# Minibinder mutations against a NuiA-like protein

The binder covers a largely acidic surface of loops and nearby strand and helix residues on its target, the sugar-non-specific nuclease inhibitor NuiA-like protein from Polyangiaceae.

Target: MLGQKLEPLMQSIEEAAAGLLFPSESDFPIEAYRFGPEEPSPEVLVHARGLPLDTPVEQTTVASFFEGVVEGDDDTAGRFRALVDLLERELSDLRVYRVGKVDIEAFVLGRHPSGVWLGVTTKLVET

Starting binder: SIPFIMFIASKMSIEELEIFYKTLKKLVQKFKKNPGILSEEEMKFLRRLNYKTHKLLIKRRRAQ

Co-folded model of the target and the binder:
């Protein structure tokens, strides 16, 4: 299967996520996110977001993060499945970072064949 | 209260918890489509309950 170039892939992610809300205790948009050529890590993410170095960061899997939202026969579940399929098809070494507590920034990032890390970001509320 | 409901939910079987979660998810969808039936506070309560129930179900599934 032929992969997309970086810019068309970013646009495809934007289109797949457009108007899609990730449900937690509040709903937030899912946005395409370009991290850059540096490999993501808890320290790098915390620094990039301007947060204290002791900010909690949890790493999880794509399957765990999207569990439940990809299930069912409704249009929203179908859109989540399409988004996940796009990310898994186009990116390698997919990871999810959950940055912070209560007000959490979530980053779903994978490595593009160009060497750039990218994916999606959203926000969660967990009280 | 949410903590009390979650304590009760922790006593459910996985099958019961799944039904509970799916019912809450349907209720959240219903009241999002019909704004004004629930207050903002009531809606926030329902979304929090649904989310915490979902997280509990995920934890239980992974522990099997």

All structures here are modeled, and the binding effects estimated from them have not been tested experimentally. Each mutant is made from and compared with the working design, initially the starting binder. Mutations always refer to the binder.

## M12F and R61K

Q: What follows from M12F in a loop and R61K in helix 3?

A: Predicted binding is about the same, so the working design stays. Neither residue at binder position 12 touches the target steadily. K61 only grazes target E67, arginine's salt bridge partner, and binder H54 loses its hydrogen bond to that residue's backbone. Neither bond appears essential.

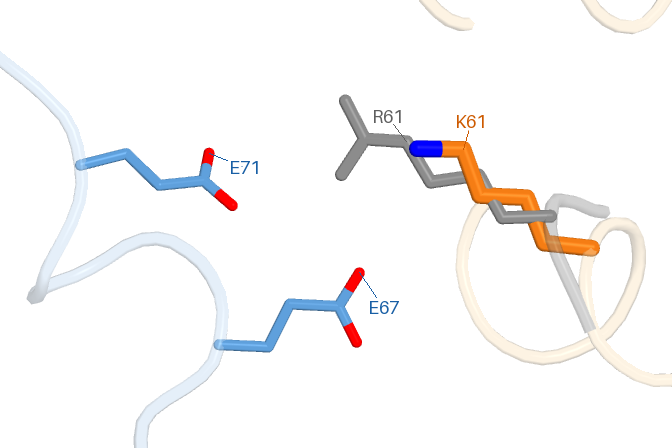
R61K near target E67 and E71, with the old side chain gray, the new orange and target residues blue. Dashes in these pictures mark polar contacts in a single prediction; the description keeps to bonds found in a majority of the models.

## R62K

Q: How does R62K, near the end of helix 3, fare?

A: It leaves predicted binding similar and is not kept. Binder R62 hydrogen bonds to target S64, whereas lysine finds no lasting partner. The bond from binder H54 disappears again, suggesting that both are dispensable.

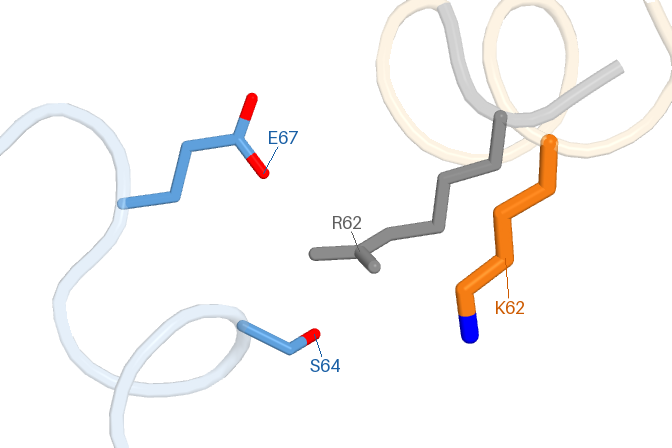
R62K near target S64 and E67.

## H54N and R61I

Q: What happens when helix 3 carries H54N and R61I?

A: This mutant is predicted to bind worse and is dropped. Both original residues engage target E67, and isoleucine cannot pair with its charge. With no reliable model of the new complex, neither mutation can be singled out.

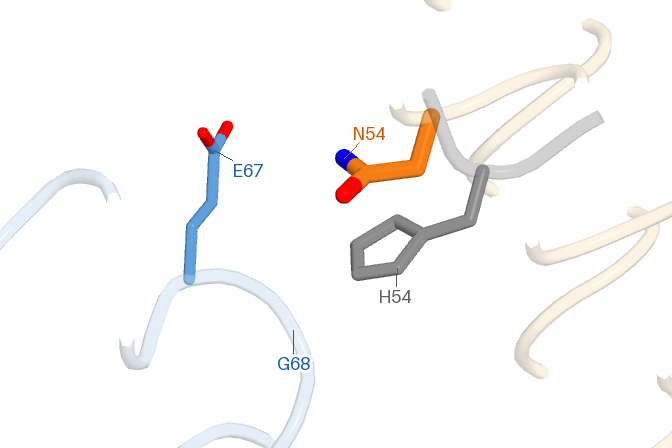
H54N near target E67 and G68.

## Y51K and I58Y

Q: What do Y51K and I58Y do together in helix 3?

A: The pair is predicted to bind far worse and is discarded. Binder Y51 lies against target S24, E25 and E126 and hydrogen bonds to E126, while binder I58 rests on target E67. Losing one ring or accommodating another could be costly, but the mutant's placement is uncertain.

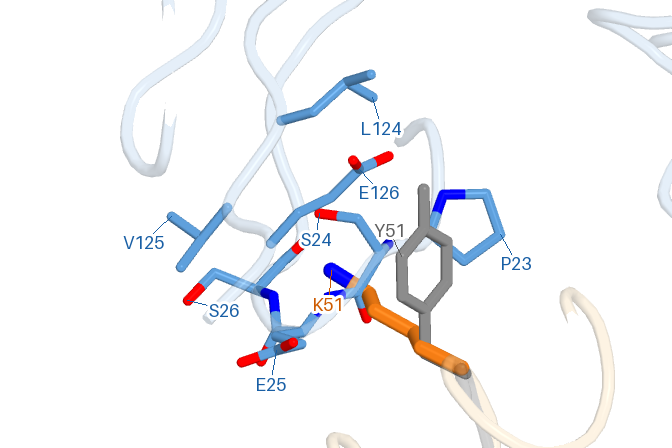
Y51K laid onto the earlier design's pose, near target P23, S24, E25, S26, L124, V125 and E126.

## R61Y

Q: How does helix 3 respond to R61Y alone?

A: Worse binding is predicted, so arginine stays. Tyrosine cannot form the salt bridge to target E67, and its own contacts are unresolved. Since lysine is tolerated alongside M12F, positive charge may matter more than the bridge itself.

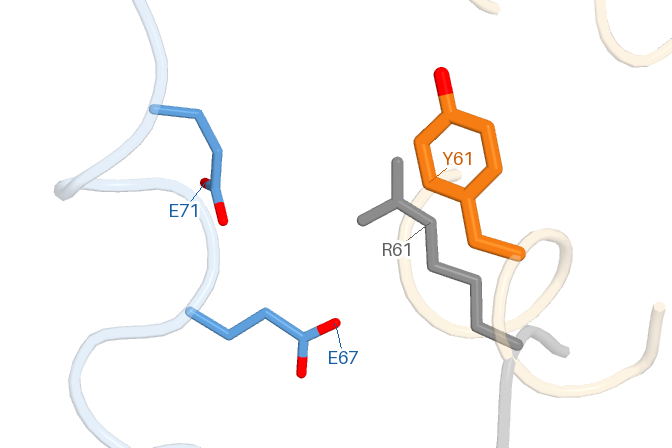
R61Y near target E67 and E71.

## R47K and R61M

Q: What comes of pairing R47K with R61M in helix 3?

A: The combination is predicted to bind worse and is set aside. The original arginines form salt bridges with target D27 and E67, respectively. The new contacts are uncertain, though a cost from losing charge at binder position 61 would agree with R61Y.

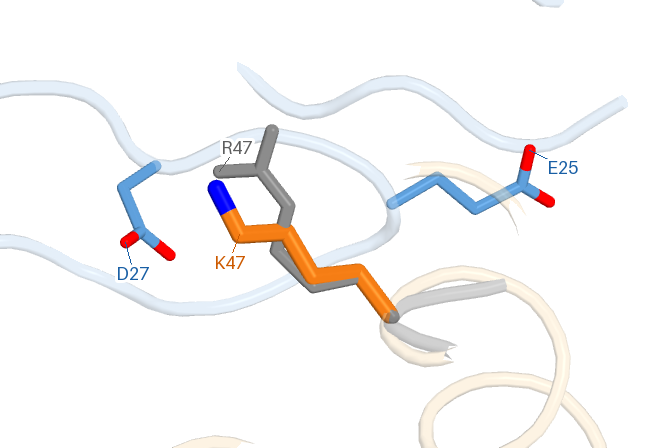
R47K overlaid on the earlier design's pose, near target E25 and D27.

## K52N and H54A

Q: Where do K52N and H54A, both in helix 3, leave the binder?

A: It is predicted to bind far worse, and neither is kept. Binder K52 pairs with target E25 and hydrogen bonds to the target's T127 backbone; binder H54 bonds to the E67 backbone. Shorter, neutral replacements may fall short of these partners, but no dependable structure separates their effects.

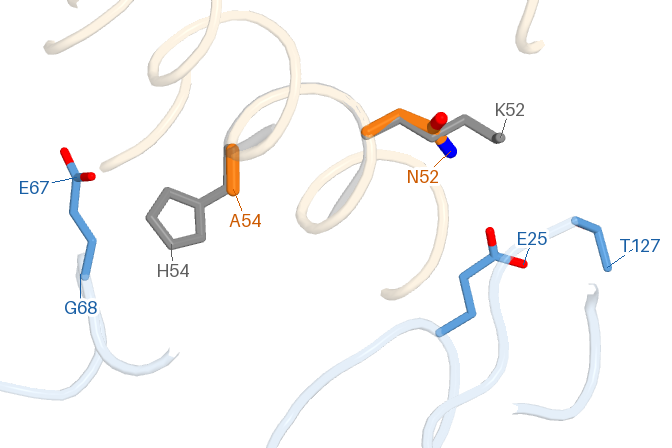
H54A and K52N laid onto the earlier design's pose, near target E25, E67, G68 and T127.

## R62Y

Q: What is the effect of R62Y in helix 3?

A: Predicted binding hardly moves, and R62 stays. Tyrosine gives up the hydrogen bond to target S64 and merely brushes E67. Charge seems less important here than at binder position 61.

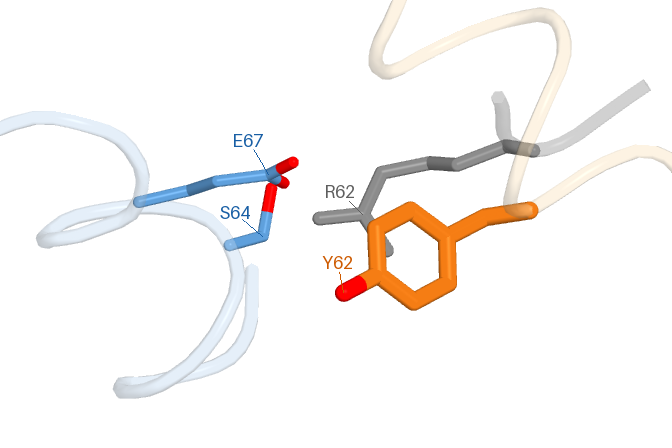
R62Y near target S64 and E67.

## I58H

Q: I58H puts a polar ring in helix 3. What results?

A: The mutant is predicted to bind about equally and is not adopted. Isoleucine rests against target E67; histidine touches and hydrogen bonds to both S64 and E67. Binder R62 meanwhile loses its bond to target S64, perhaps offsetting any gain.

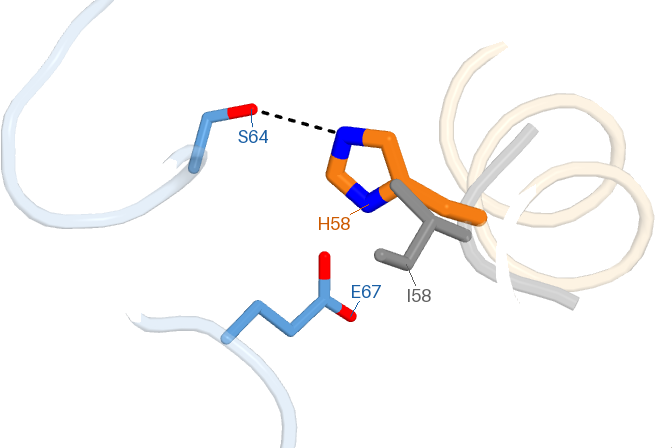
I58H near target S64 and E67.

## I58V

Q: How does trimming that side chain with I58V compare?

A: Little changes in predicted binding, so I58 remains. Valine still lies against target E67, suggesting that isoleucine's extra carbon adds little.

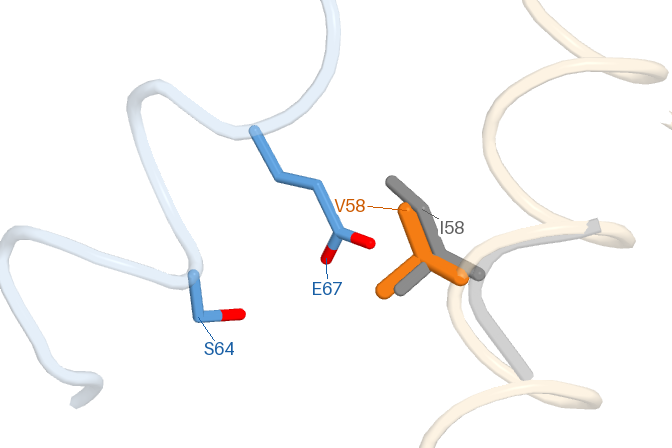
I58V near target S64 and E67.

## K32Y

Q: What does K32Y do in helix 2?

A: This mutant is predicted to bind worse and is dropped. Binder K32 forms a salt bridge with target D27, which neutral tyrosine cannot reproduce. That is a plausible cause, although the mutant cannot be placed reliably.

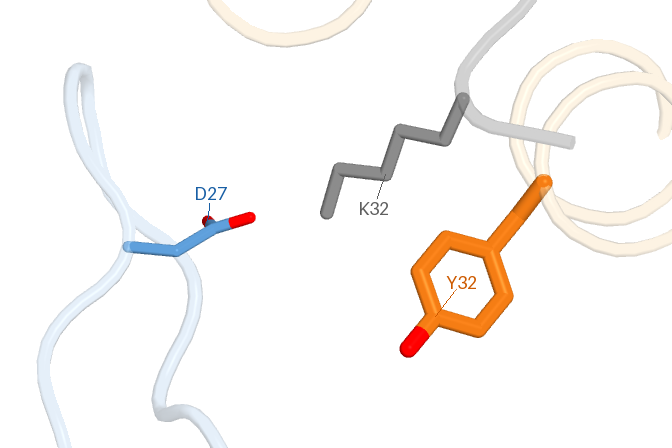
K32Y near target D27.

## T23N

Q: How does T23N, also in helix 2, turn out?

A: Predicted binding is essentially unchanged, and threonine stays. Neither side chain holds a contact with the target, which probably explains the tolerance.

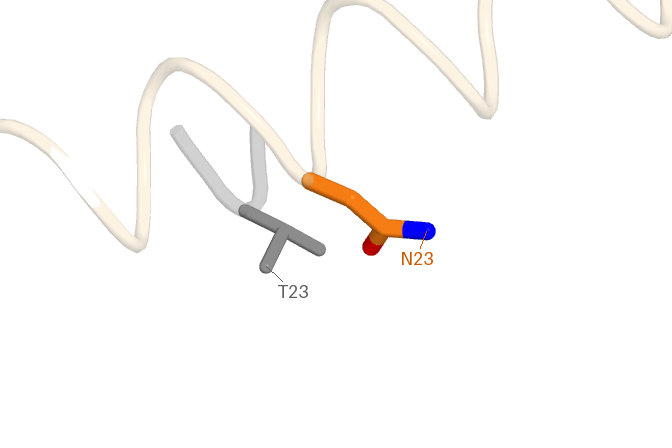
T23N, with no target residue close enough to be drawn.

## K55V and R61K

Q: What happens with K55V and R61K together in helix 3?

A: Binding is predicted to worsen, so neither is kept. Valine removes a positive charge near target R98, which might seem helpful, while R61K alters the partner of target E67. The earlier tolerance of R61K casts suspicion on K55V, but the old contacts do not explain the loss and the new ones are uncertain.

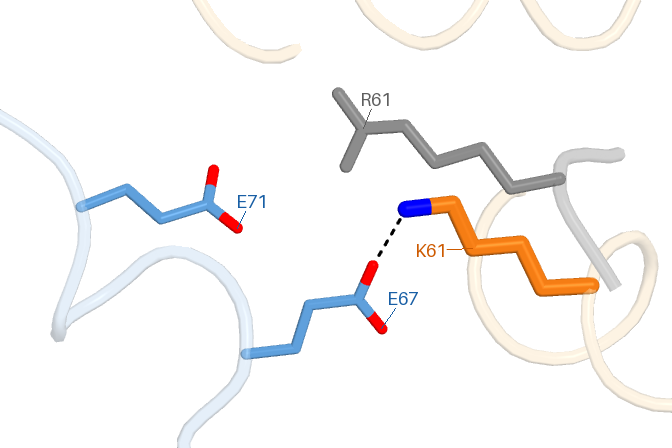
R61K near target E67 and E71.

## R47K and R48K

Q: How do the neighboring helix 3 mutations R47K and R48K fare?

A: The mutant is predicted to bind better and becomes the working design. Binder K47 retains the salt bridge to target D27. Binder K48 still lies against target E25 and hydrogen bonds to T127, but lacks arginine's salt bridge to E25. These contacts do not explain the gain, and neither mutation can take sole credit.

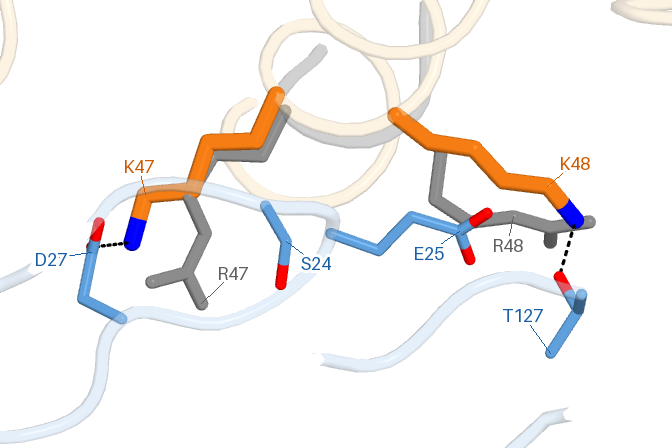
R47K and R48K near target S24, E25, D27 and T127.

## H54M

Q: With those lysines in place, what does H54M do in helix 3?

A: It is predicted to bind far better and is carried forward. Histidine's hydrogen bond to the target's E67 backbone gives way to methionine packing against G68. A flexible, nonpolar side chain may fit well where glycine leaves the backbone exposed.

Changes in helix 2 may contribute too. Binder Y21 takes over from K25 in hydrogen bonding to the target's G68 backbone, while target D74 gains a salt bridge from binder K25 and a hydrogen bond from binder Q29.

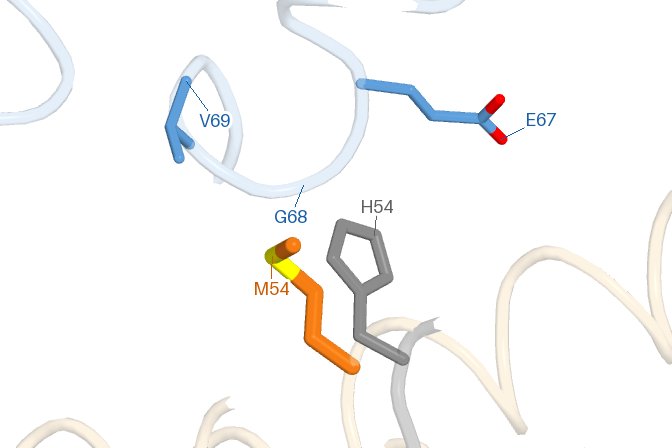
H54M near target E67, G68 and V69.

## I58L

Q: What follows from I58L, one turn along helix 3?

A: Comparable binding is predicted, and isoleucine stays. Leucine preserves the packing against target E67. Binder Y21 loses its bond to the target's G68 backbone, suggesting that this bond matters little by itself.

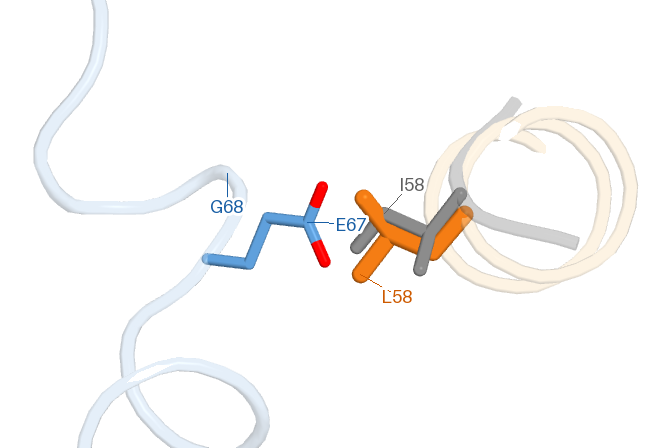
I58L near target E67 and G68.

## K25R

Q: How does K25R in helix 2 compare?

A: It is predicted to bind about as well and is not adopted. Like lysine, arginine pairs with target D74 and hydrogen bonds to the E71 backbone, and it also reaches the target backbone at G68 and V69. The added bonds may only repay the cost of displacing water.

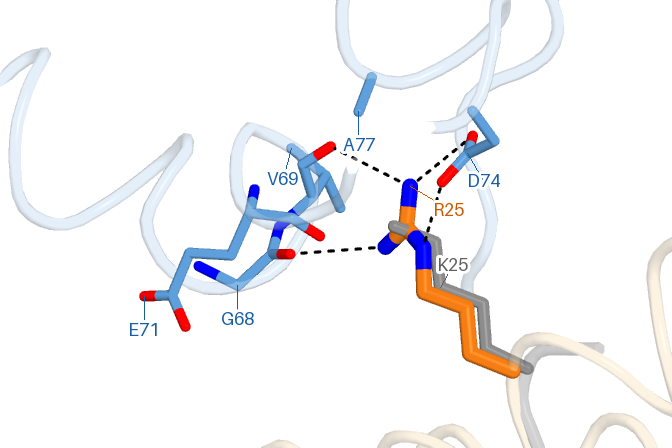
K25R near target G68, V69, E71, D74 and A77.

## The resulting design

The best design carries R47K, R48K and H54M and is predicted to bind far better than the start, with a confidently modeled interface.

Final binder: SIPFIMFIASKMSIEELEIFYKTLKKLVQKFKKNPGILSEEEMKFLKKLNYKTMKLLIKRRRAQ

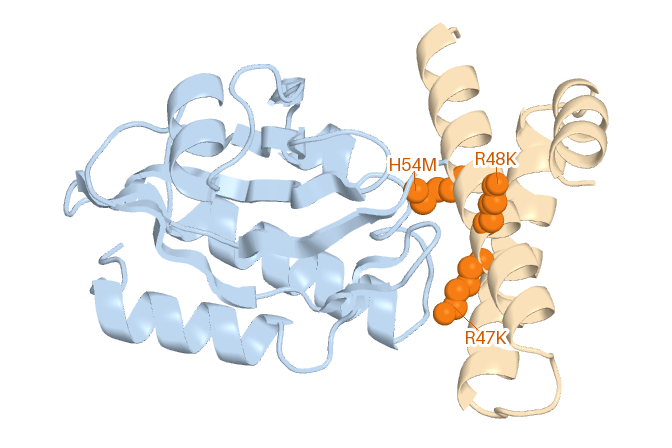
The final complex, with the target pale blue, the binder pale orange and side chains that differ from the start as orange spheres.

## What this target wants

The predictions favor positive side chains on helices 2 and 3 facing the target's acids: binder K32 and K47 at target D27, K25 at target D74, and R61 at target E67 and E71. They prefer lysines at binder positions 47 and 48 as a pair, and most clearly methionine at 54 against target G68. Binder Y51, K52 and K55, which meet the target's last residues in the final model, seem worth preserving, though that evidence comes from double mutants.

Binder positions 23, 58 and 62 tolerate the single mutations tried, and extra hydrogen bonds alone need not improve predicted binding. The predictions argue against neutral replacements at 32 or 61, and especially against Y51K with I58Y or K52N with H54A.